An antibody Fv against NinB

The target is the NinB protein of Gammaproteobacteria, possibly a single domain of it. The site combines helices, an adjoining loop and neighbouring strands.

Target sequence: MTSQTFILPPEVADRDRIADNLRAFVMAALPGKRLKVVVQEAKKRRSDEQNRYLWGVVYPTILHSGQLDGWTAEDLHEYFLGEVFGWETVSGFGRKRMRPIRRSSGLSTTDFADYIARIQQRMAELGVYVPDPNE

Starting antibody Fv: VH: EVQLVQSGAEVKKPGSSVKVSCKASGYIFTFYGINWVRQAPGQGLEWMGEIPLYADKTFYAQKFQGRVTITADKSTSTAYMELSSLRSEDTAVYYCARAGPPKRGSGLMVYWGQGTTVTVSS VL: DIQMTQSPSSLSASVGDRVTITCRISENIYKYLAWYQQKPGKAPKLLIYAADKLEDGVPSRFSGSGSGTDFTLTISSLQPEDFATYYCQHYDYPPATFGQGTKLEIK

The predicted pose of the binder on its target:
């Protein structure tokens, strides 16, 4: 067992309940070993919010523009990851293809902003408006 | 409507080079690749190479490696295929065809240019 | 490289006949196989993609089947405009490869 995470919300009743579980886990974990416990502010999972915006707004907006026949949302995702973060060549069984270097899941706030800004710029050049995340 | 319009017929001497153009319209040029396919008289279709346009990699058939150069000018939505050290067996019709999106199966060729006849004779 | 073999190389048939053309590939390409029709002096025209899917505007008498290494194109009732050369093509990843072609002639 490498690590365990407990999320303590600000509400007292929920925090108390989870803290009891944390105490029980800590007292039973790795008997005979020194333990390290890290307490830090829990941040919202950016990947869930990023996915809702990308797949619910960005890619549908581009596809509904009618300028890309034969494309799916998955194709756009792969294209823009490659466009923004670069492509690599993958070989297998005598065949070659291009693949994006980066994955979208869990992009940093800075990387996500760059990704969106590049998509918006590219599509604006083609007359397609892609809304901001908070519109 | 998607259109691929190729340059006109060419007559060349052995040992020279030919450069065929393929002007694309009706779609976003850099979101698709361009294939080059040739057909000698009475013969089958032969894939020469692809420029994906969304990446900095060009793919060539092994038979043509070293003699073919495929390029594009994104500002004019035009792809080019140049074949050097021409021989009589390079006499053929040369086609451009649009590749699909950057995914498995992108080699499907729905839209073709009209073809460019290149004749190599002494 | 992937080897592709069409059978037969040529075929004579009459209007109304049922025609079958086969394509065998040296490696498993799942369903990334297309069929094209070409008439003299014209660019190839896509008929079938993904082994069995009919391209828009192609008559329903054309059908495709197969997966892996063995594929067929069938014309259920041959029409005068179907006399042409037919090519199979794999299109998974570069290099793309065409079969040698099957010339369909009127008897």
């Amino acid at each position: 067992m490498t690590s365990q995470t407990f999320i303590l919300p600000p509400e007292v009743a929920d925090r108390d309940r989870i803290a009891d579980n944390l105490r029980a886990f800590v007292m039973a974990a790795l008997p005979g070993k020194r333990l390290k416990v890290v307490v830090q502010e829990a941040k919202k999972r950016r990947s869930d919010e990023q996915n809702r915006y990308l797949w619910g707004v960005v890619y549908p907006t581009i596809l509904h523009s009618g300028q890309l026949d034969g494309w799916t949302a998955e194709d756009l995702h792969e294209y823009f990851l490659g466009e923004v973060f670069g492509w690599e060549t993958v070989s297998g069984f005598g065949r070659k293809r291009m693949r994006p270097i980066r994955r979208s899941s869990g992009l940093s706030t800075t990387d996500f902003a760059d990704y969106i800004a590049r998509i918006q710029q590219r599509m604006a050049e083609l007359g397609v408006y892609v809304p901001d995340p908070n519109e | 409507e998607v259109q691929l319009v190729q340059s006109g017929a060419e007559v060349k001497k052995p040992g020279s080079s030919v450069k065929v153009s393929c002007k694309a319209s009706g779609y976003i040029f850099t979101f698709y690749g361009i294939n080059w396919v040739r057909q000698a008289p009475g013969q089958g279709l032969e894939w020469m190479g692809e420029i994906p346009l969304y990446a900095d990699k060009t793919f060539y058939a092994q038979k043509f490696q070293g003699r073919v150069t495929i390029t594009a000018d994104k500002s004019t939505s035009t792809a080019y295929m140049e074949l050097s050290s021409l021989r009589s067996e390079d006499t053929a019709v040369y086609y451009c065809a649009r590749a699909g999106p950057p995914k498995r199966g992108s080699g499907l060729m729905v839209y073709w240019g009209q073809g460019t006849t290149v004749t190599v004779s002494s | 490289d992937i080897q592709m073999t069409q059978s037969p190389s040529s075929l004579s048939a009459s209007v109304g006949d049922r025609v079958t053309i086969t394509c065998r590939i040296s490696e498993n390409i799942y369903k990334y196989l297309a069929w094209y029709q070409q008439k003299p002096g014209k660019a190839p025209k896509l008929l079938i993609y993904a082994a069995d899917k009919l391209e828009d505007g192609v008559p329903s008498r054309f059908s495709g089947s197969g997966s892996g290494t063995d594929f067929t194109l069938t014309i259920s009732s041959l029409q005068p405009e179907d006399f042409a050369t037919y090519y199979c093509q794999h299109y998974d990843y570069p290099p793309a490869t065409f079969g040698q072609g099957t010339k369909l002639e009127i008897k």

Antibody residues are marked HC (heavy chain) or LC (light chain) and numbered sequentially along each chain; unmarked residues belong to NinB. The heavy chain meets aromatic W71, Y79 and W87 and acidic D69 and D75, while the light chain meets the basic stretch R95 to R97. All structures and binding outcomes here come from computation, not experiment.

The first round combines HC Y54->A, HC A99->G and HC K103->P. Benchmarked against the starting design, the variant ranks higher for predicted binding. In CDR-H3, HC P103 trades the lysine's salt bridge with D75 for packing against E78 and W87. In CDR-H2, HC A54 still touches W87 but gives up Y79 and a backbone hydrogen bond. HC position 99 makes no lasting contact either way. Proline may brace the loop against the tryptophan, though no replacement is isolated. This variant becomes the baseline.

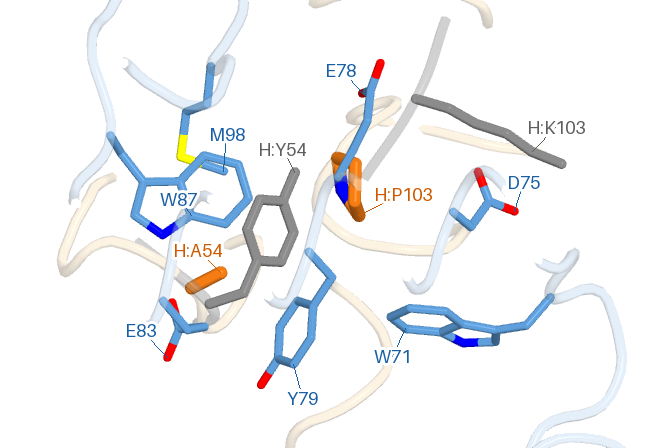
HC K103->P and HC Y54->A near D75, E78, Y79 and W87, with old side chains gray, new ones orange and target residues blue. Only one of the repeated predictions is pictured each time, with dashes for its possible hydrogen bonds; only those that persist from model to model count as bonds in the text.

Binding is next evaluated for HC R98->N, LC I29->Y and LC P94->Q, which together are predicted to hurt it. Neutral asparagine loses the arginine's salt bridge to D69, and HC Y32 also loses its hydrogen bonds there. LC Q94 keeps the backbone bond to K96, while LC position 29 has little contact to lose. Releasing D69 is the likeliest cost, and the baseline stands.

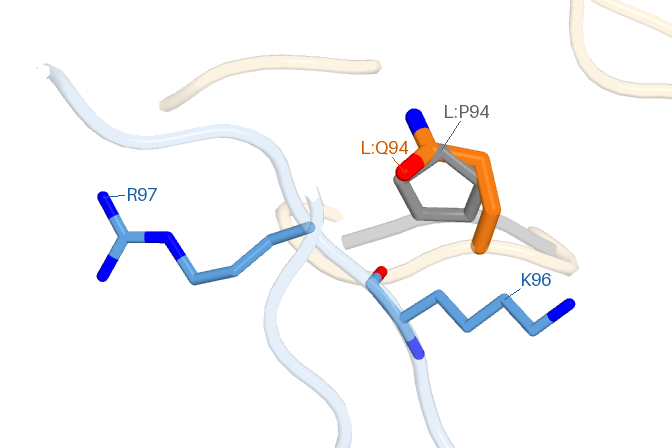
LC P94->Q beside K96 and R97, with the old binder laid onto the new pose.

If HC Y32->L, HC P52->A and HC R104->L are engineered in, NinB is expected to find the antibody a far looser partner. In the baseline, HC Y32 hydrogen-bonds to D69 and lies against W71, HC P52 touches M98, and HC R104 pairs with D75. The variant cannot be placed reliably on the target, so its contacts are unknown. It is discarded.

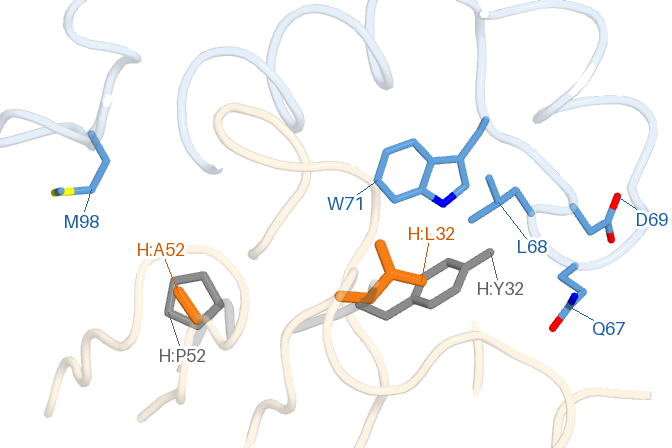
HC Y32->L and HC P52->A with D69, W71 and M98.

Following HC Y32->A alone, NinB is predicted to be bound far worse than by the baseline. Again no dependable complex emerges, and the variant is dropped. This round isolates the CDR-H1 tyrosine, which probably matters because it offers both a ring to W71 and hydrogen bonds to the D69 loop.

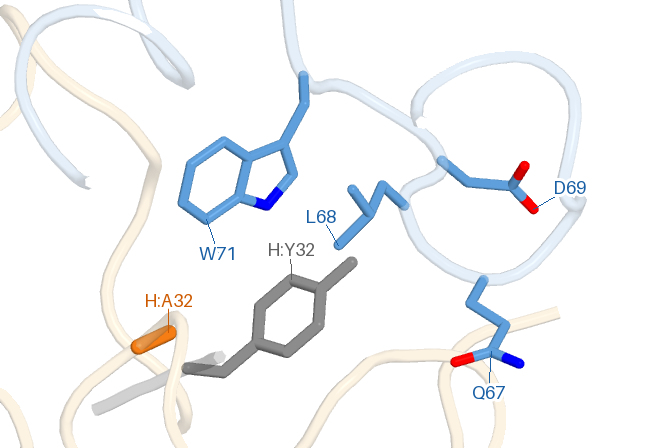
HC Y32->A beside L68, D69 and W71.

Benchmarked against the baseline, LC P94->A ranks higher for computed binding. This CDR-L3 position keeps its backbone hydrogen bond with K96, and neighbouring LC Y93 gains packing on that lysine. Removing the proline ring may let the loop settle along the strand. The replacement is carried forward.

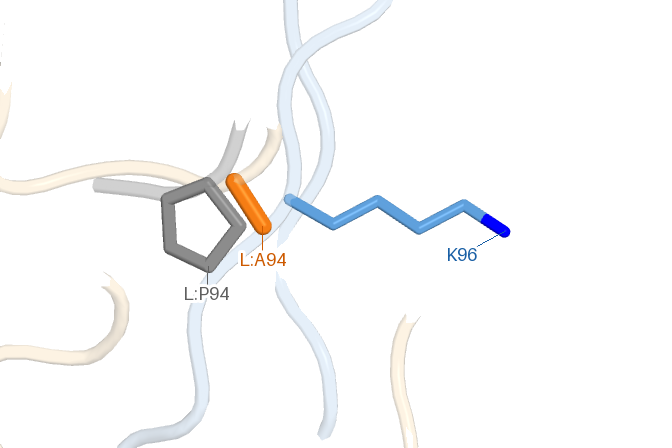
LC P94->A beside K96.

The next round evaluates HC I28->S, HC P103->I and LC A94->Y, which together neither help nor hurt modelled binding. Serine still touches L126; isoleucine retains E78 and W87 while exchanging Y79 for D75; tyrosine adds packing to the backbone bond with K96. These positions appear tolerant, although gains and losses could cancel. The baseline is unchanged.

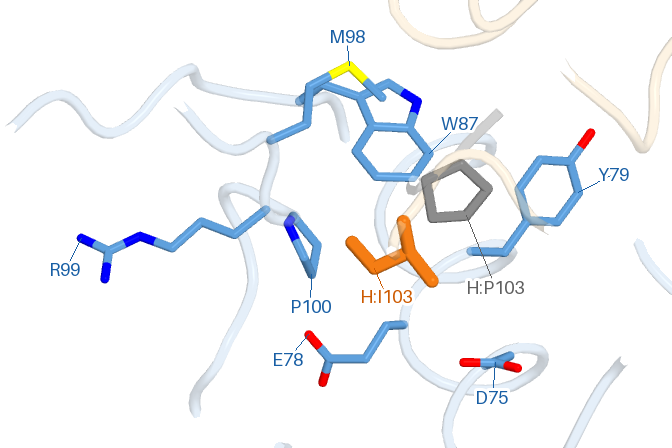
HC P103->I among D75, E78, Y79 and W87.

If LC E55->Q is introduced, NinB is expected to find an essentially unchanged partner. Neither side chain makes lasting target contact from this CDR-L2 position, which presumably explains why the charge matters little. The replacement is not kept.

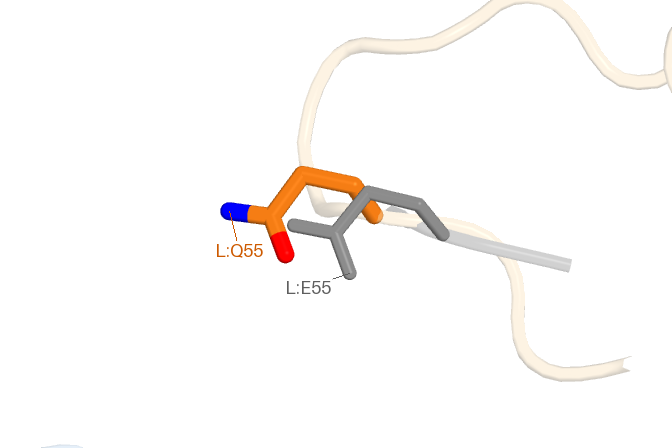
LC E55->Q, with no target residue near enough to draw.

Following HC F59->R, LC Y93->F and LC T97->Y, predicted binding is far worse than the baseline's. HC F59 lies against K96 and M98, whereas arginine only grazes M98 and brings positive charge toward a basic strand. LC F93 keeps R97 but loses R95 and K96, and LC position 97 stays out of contact. The backbone bond from LC A94 also disappears, suggesting a general loosening along the strand. The set is rejected.

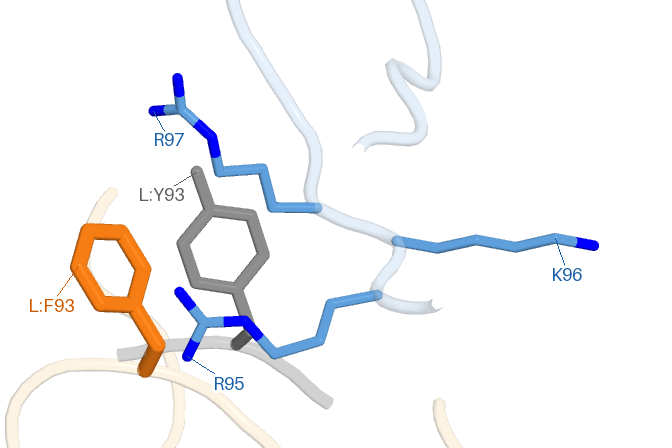
LC Y93->F beside R95, K96 and R97.

Compared with the baseline, a variant with HC I28->P, HC S106->A and LC A96->Y ranks higher for predicted binding. In CDR-H1, proline reaches L68 as well as L126, a nonpolar ring suited to two leucines. The other two positions make no steady contact before or after. Elsewhere, HC Y32 gains a hydrogen bond to W71, HC P101 reaches G70 and HC P103 reaches M98, although losses include the salt bridge from HC R104 to D75. Better overall seating may explain the result, and all three replacements enter the baseline.

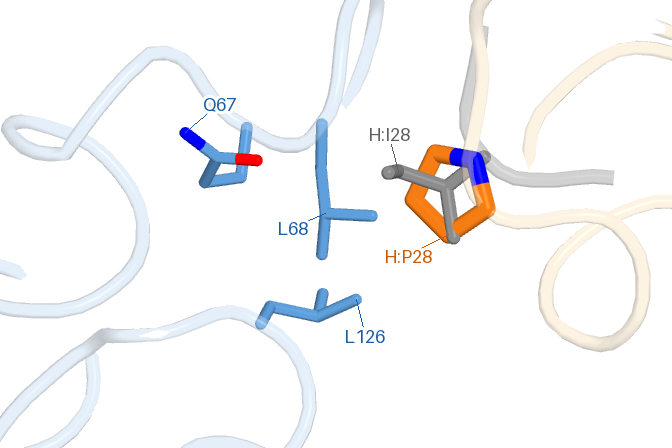
HC I28->P near Q67, L68 and L126.

Binding is then evaluated for HC P52->A, HC A54->Y and LC Y30->D, which leave the prediction about level. Alanine nearly lets go of M98, while the restored tyrosine reaches it alongside Y79 and W87, perhaps in compensation. LC position 30 remains off the interface. The salt bridge from HC R98 to D69 is lost, so that pairing seems dispensable in some settings. The baseline stays.

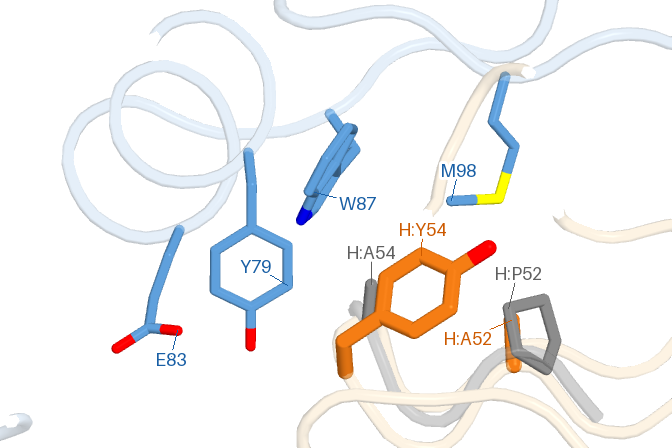
HC A54->Y and HC P52->A near Y79, W87 and M98.

If HC P101->T alone is built in, NinB is predicted to find a far looser partner. Threonine keeps G70 and W71 but loses D75, and HC P103 shifts from W87 and M98 toward D75. The proline's constrained backbone probably holds CDR-H3 in a shape that positions its neighbours. HC P101 is retained.

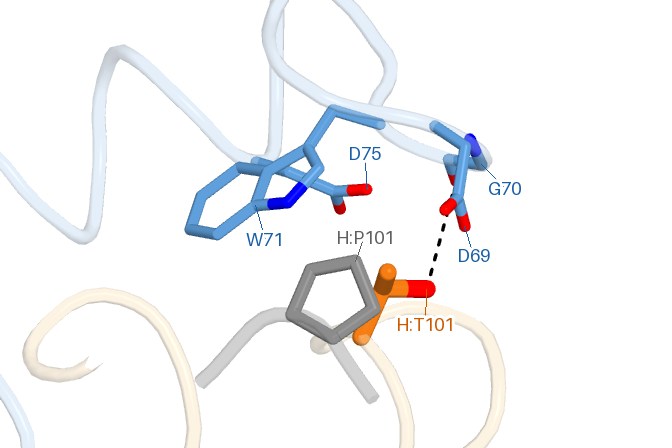
HC P101->T beside G70, W71 and D75.

Following HC T30->E, HC Y32->M and HC P103->H, the target is expected to be bound far more weakly. Glutamate replaces hydrogen bonds to R122 with a salt bridge. Methionine touches W71 but lacks the tyrosine's hydrogen bonds, and histidine bonds to D75 while leaving W87 and M98. The new polar contacts apparently cannot repay these losses, and none of the replacements is kept.

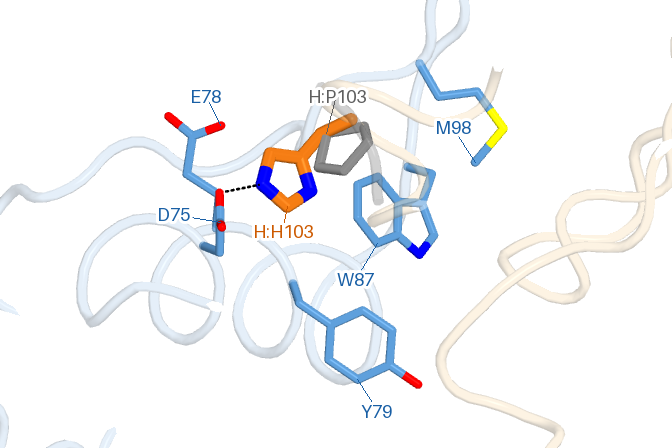
HC P103->H among D75, E78, W87 and M98.

Benchmarked against the baseline, the combination of HC R98->H, HC P101->Y and LC Y93->W ranks far lower for computed binding. Histidine loses D69, and tyrosine leaves G70, W71 and D75 for W87, which HC P103 no longer touches. Tryptophan extends the light chain's packing to V90 and S91, but a disturbed CDR-H3 plausibly outweighs any benefit. The baseline holds.

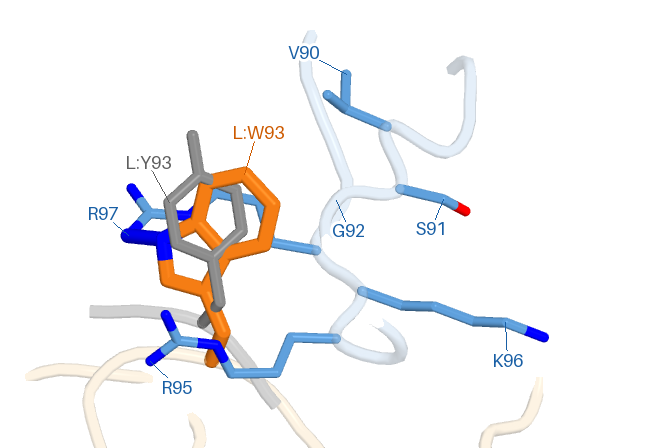
LC Y93->W near V90, S91, R95, K96 and R97.

Another round evaluates HC P101->R, LC Y93->S and LC A94->L, which together are predicted to hurt binding greatly. Arginine gains a salt bridge with D75 and a hydrogen bond to G70, and leucine adds packing on K96. Serine, however, holds only R95 where tyrosine spans R95 to R97. Lost proline rigidity and aromatic coverage may both contribute. The variant is set aside.

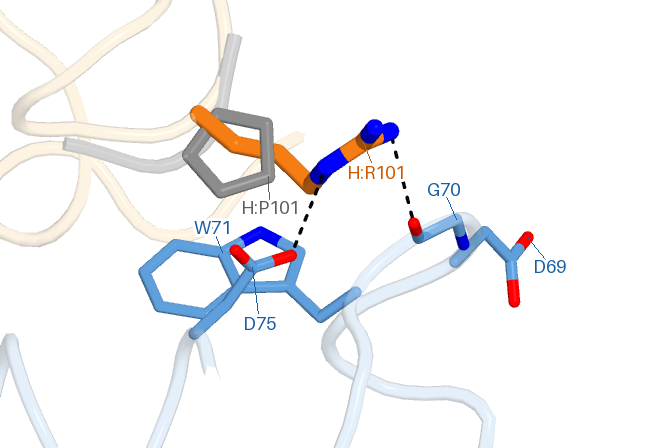
HC P101->R beside G70, W71 and D75.

If HC A55->M, HC P102->K and LC E27->Y are engineered in, the modelled antibody is a far looser partner. Methionine adds M98 to the alanine's contact with W87, but lysine loses W71 and keeps only Y79. In CDR-L1, tyrosine trades the salt bridge with R95 for packing on R95 and the target's F93. Losing a proline among aromatics or a complementary charge could each be costly. The set is not adopted.

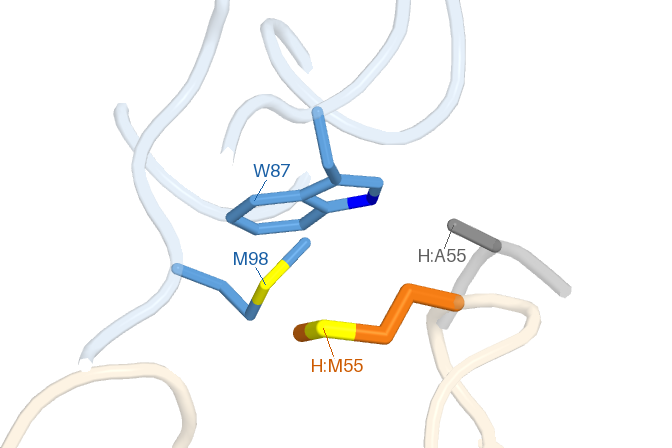
HC A55->M beside W87 and M98.

The best design overall comes from the ninth round and ranks far above the start for predicted binding, with a confidently modelled interface. It carries HC I28->P, HC Y54->A, HC A99->G, HC K103->P, HC S106->A, LC P94->A and LC A96->Y.

Final sequence: VH: EVQLVQSGAEVKKPGSSVKVSCKASGYPFTFYGINWVRQAPGQGLEWMGEIPLAADKTFYAQKFQGRVTITADKSTSTAYMELSSLRSEDTAVYYCARGGPPPRGAGLMVYWGQGTTVTVSS VL: DIQMTQSPSSLSASVGDRVTITCRISENIYKYLAWYQQKPGKAPKLLIYAADKLEDGVPSRFSGSGSGTDFTLTISSLQPEDFATYYCQHYDYAPYTFGQGTKLEIK

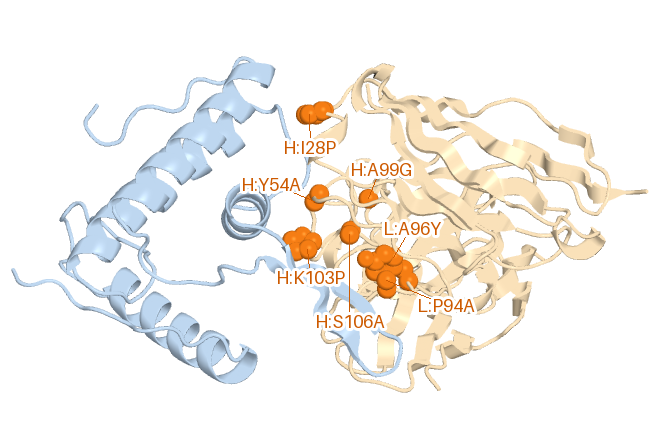
The final complex, with NinB pale blue, the antibody pale orange and side chains that differ from the start as orange spheres.

The predictions favor aromatic and compact nonpolar side chains against NinB's helices and loop. HC F31 nestles among L68, W71, Y79 and L126, and HC Y32 supplies both a ring and hydrogen bonds. Prolines at HC 101 to 103 cover the surface from W71 to W87, with the clearest evidence for HC P101. Along the strand, the favored design has aromatic HC F59 and LC Y93, acidic LC E27 opposite R95, and small LC A94 bonded to the K96 backbone, although only the last is tested alone. The predictions discourage replacing HC Y32 or HC P101, and trading established packing for extra salt bridges or bulk.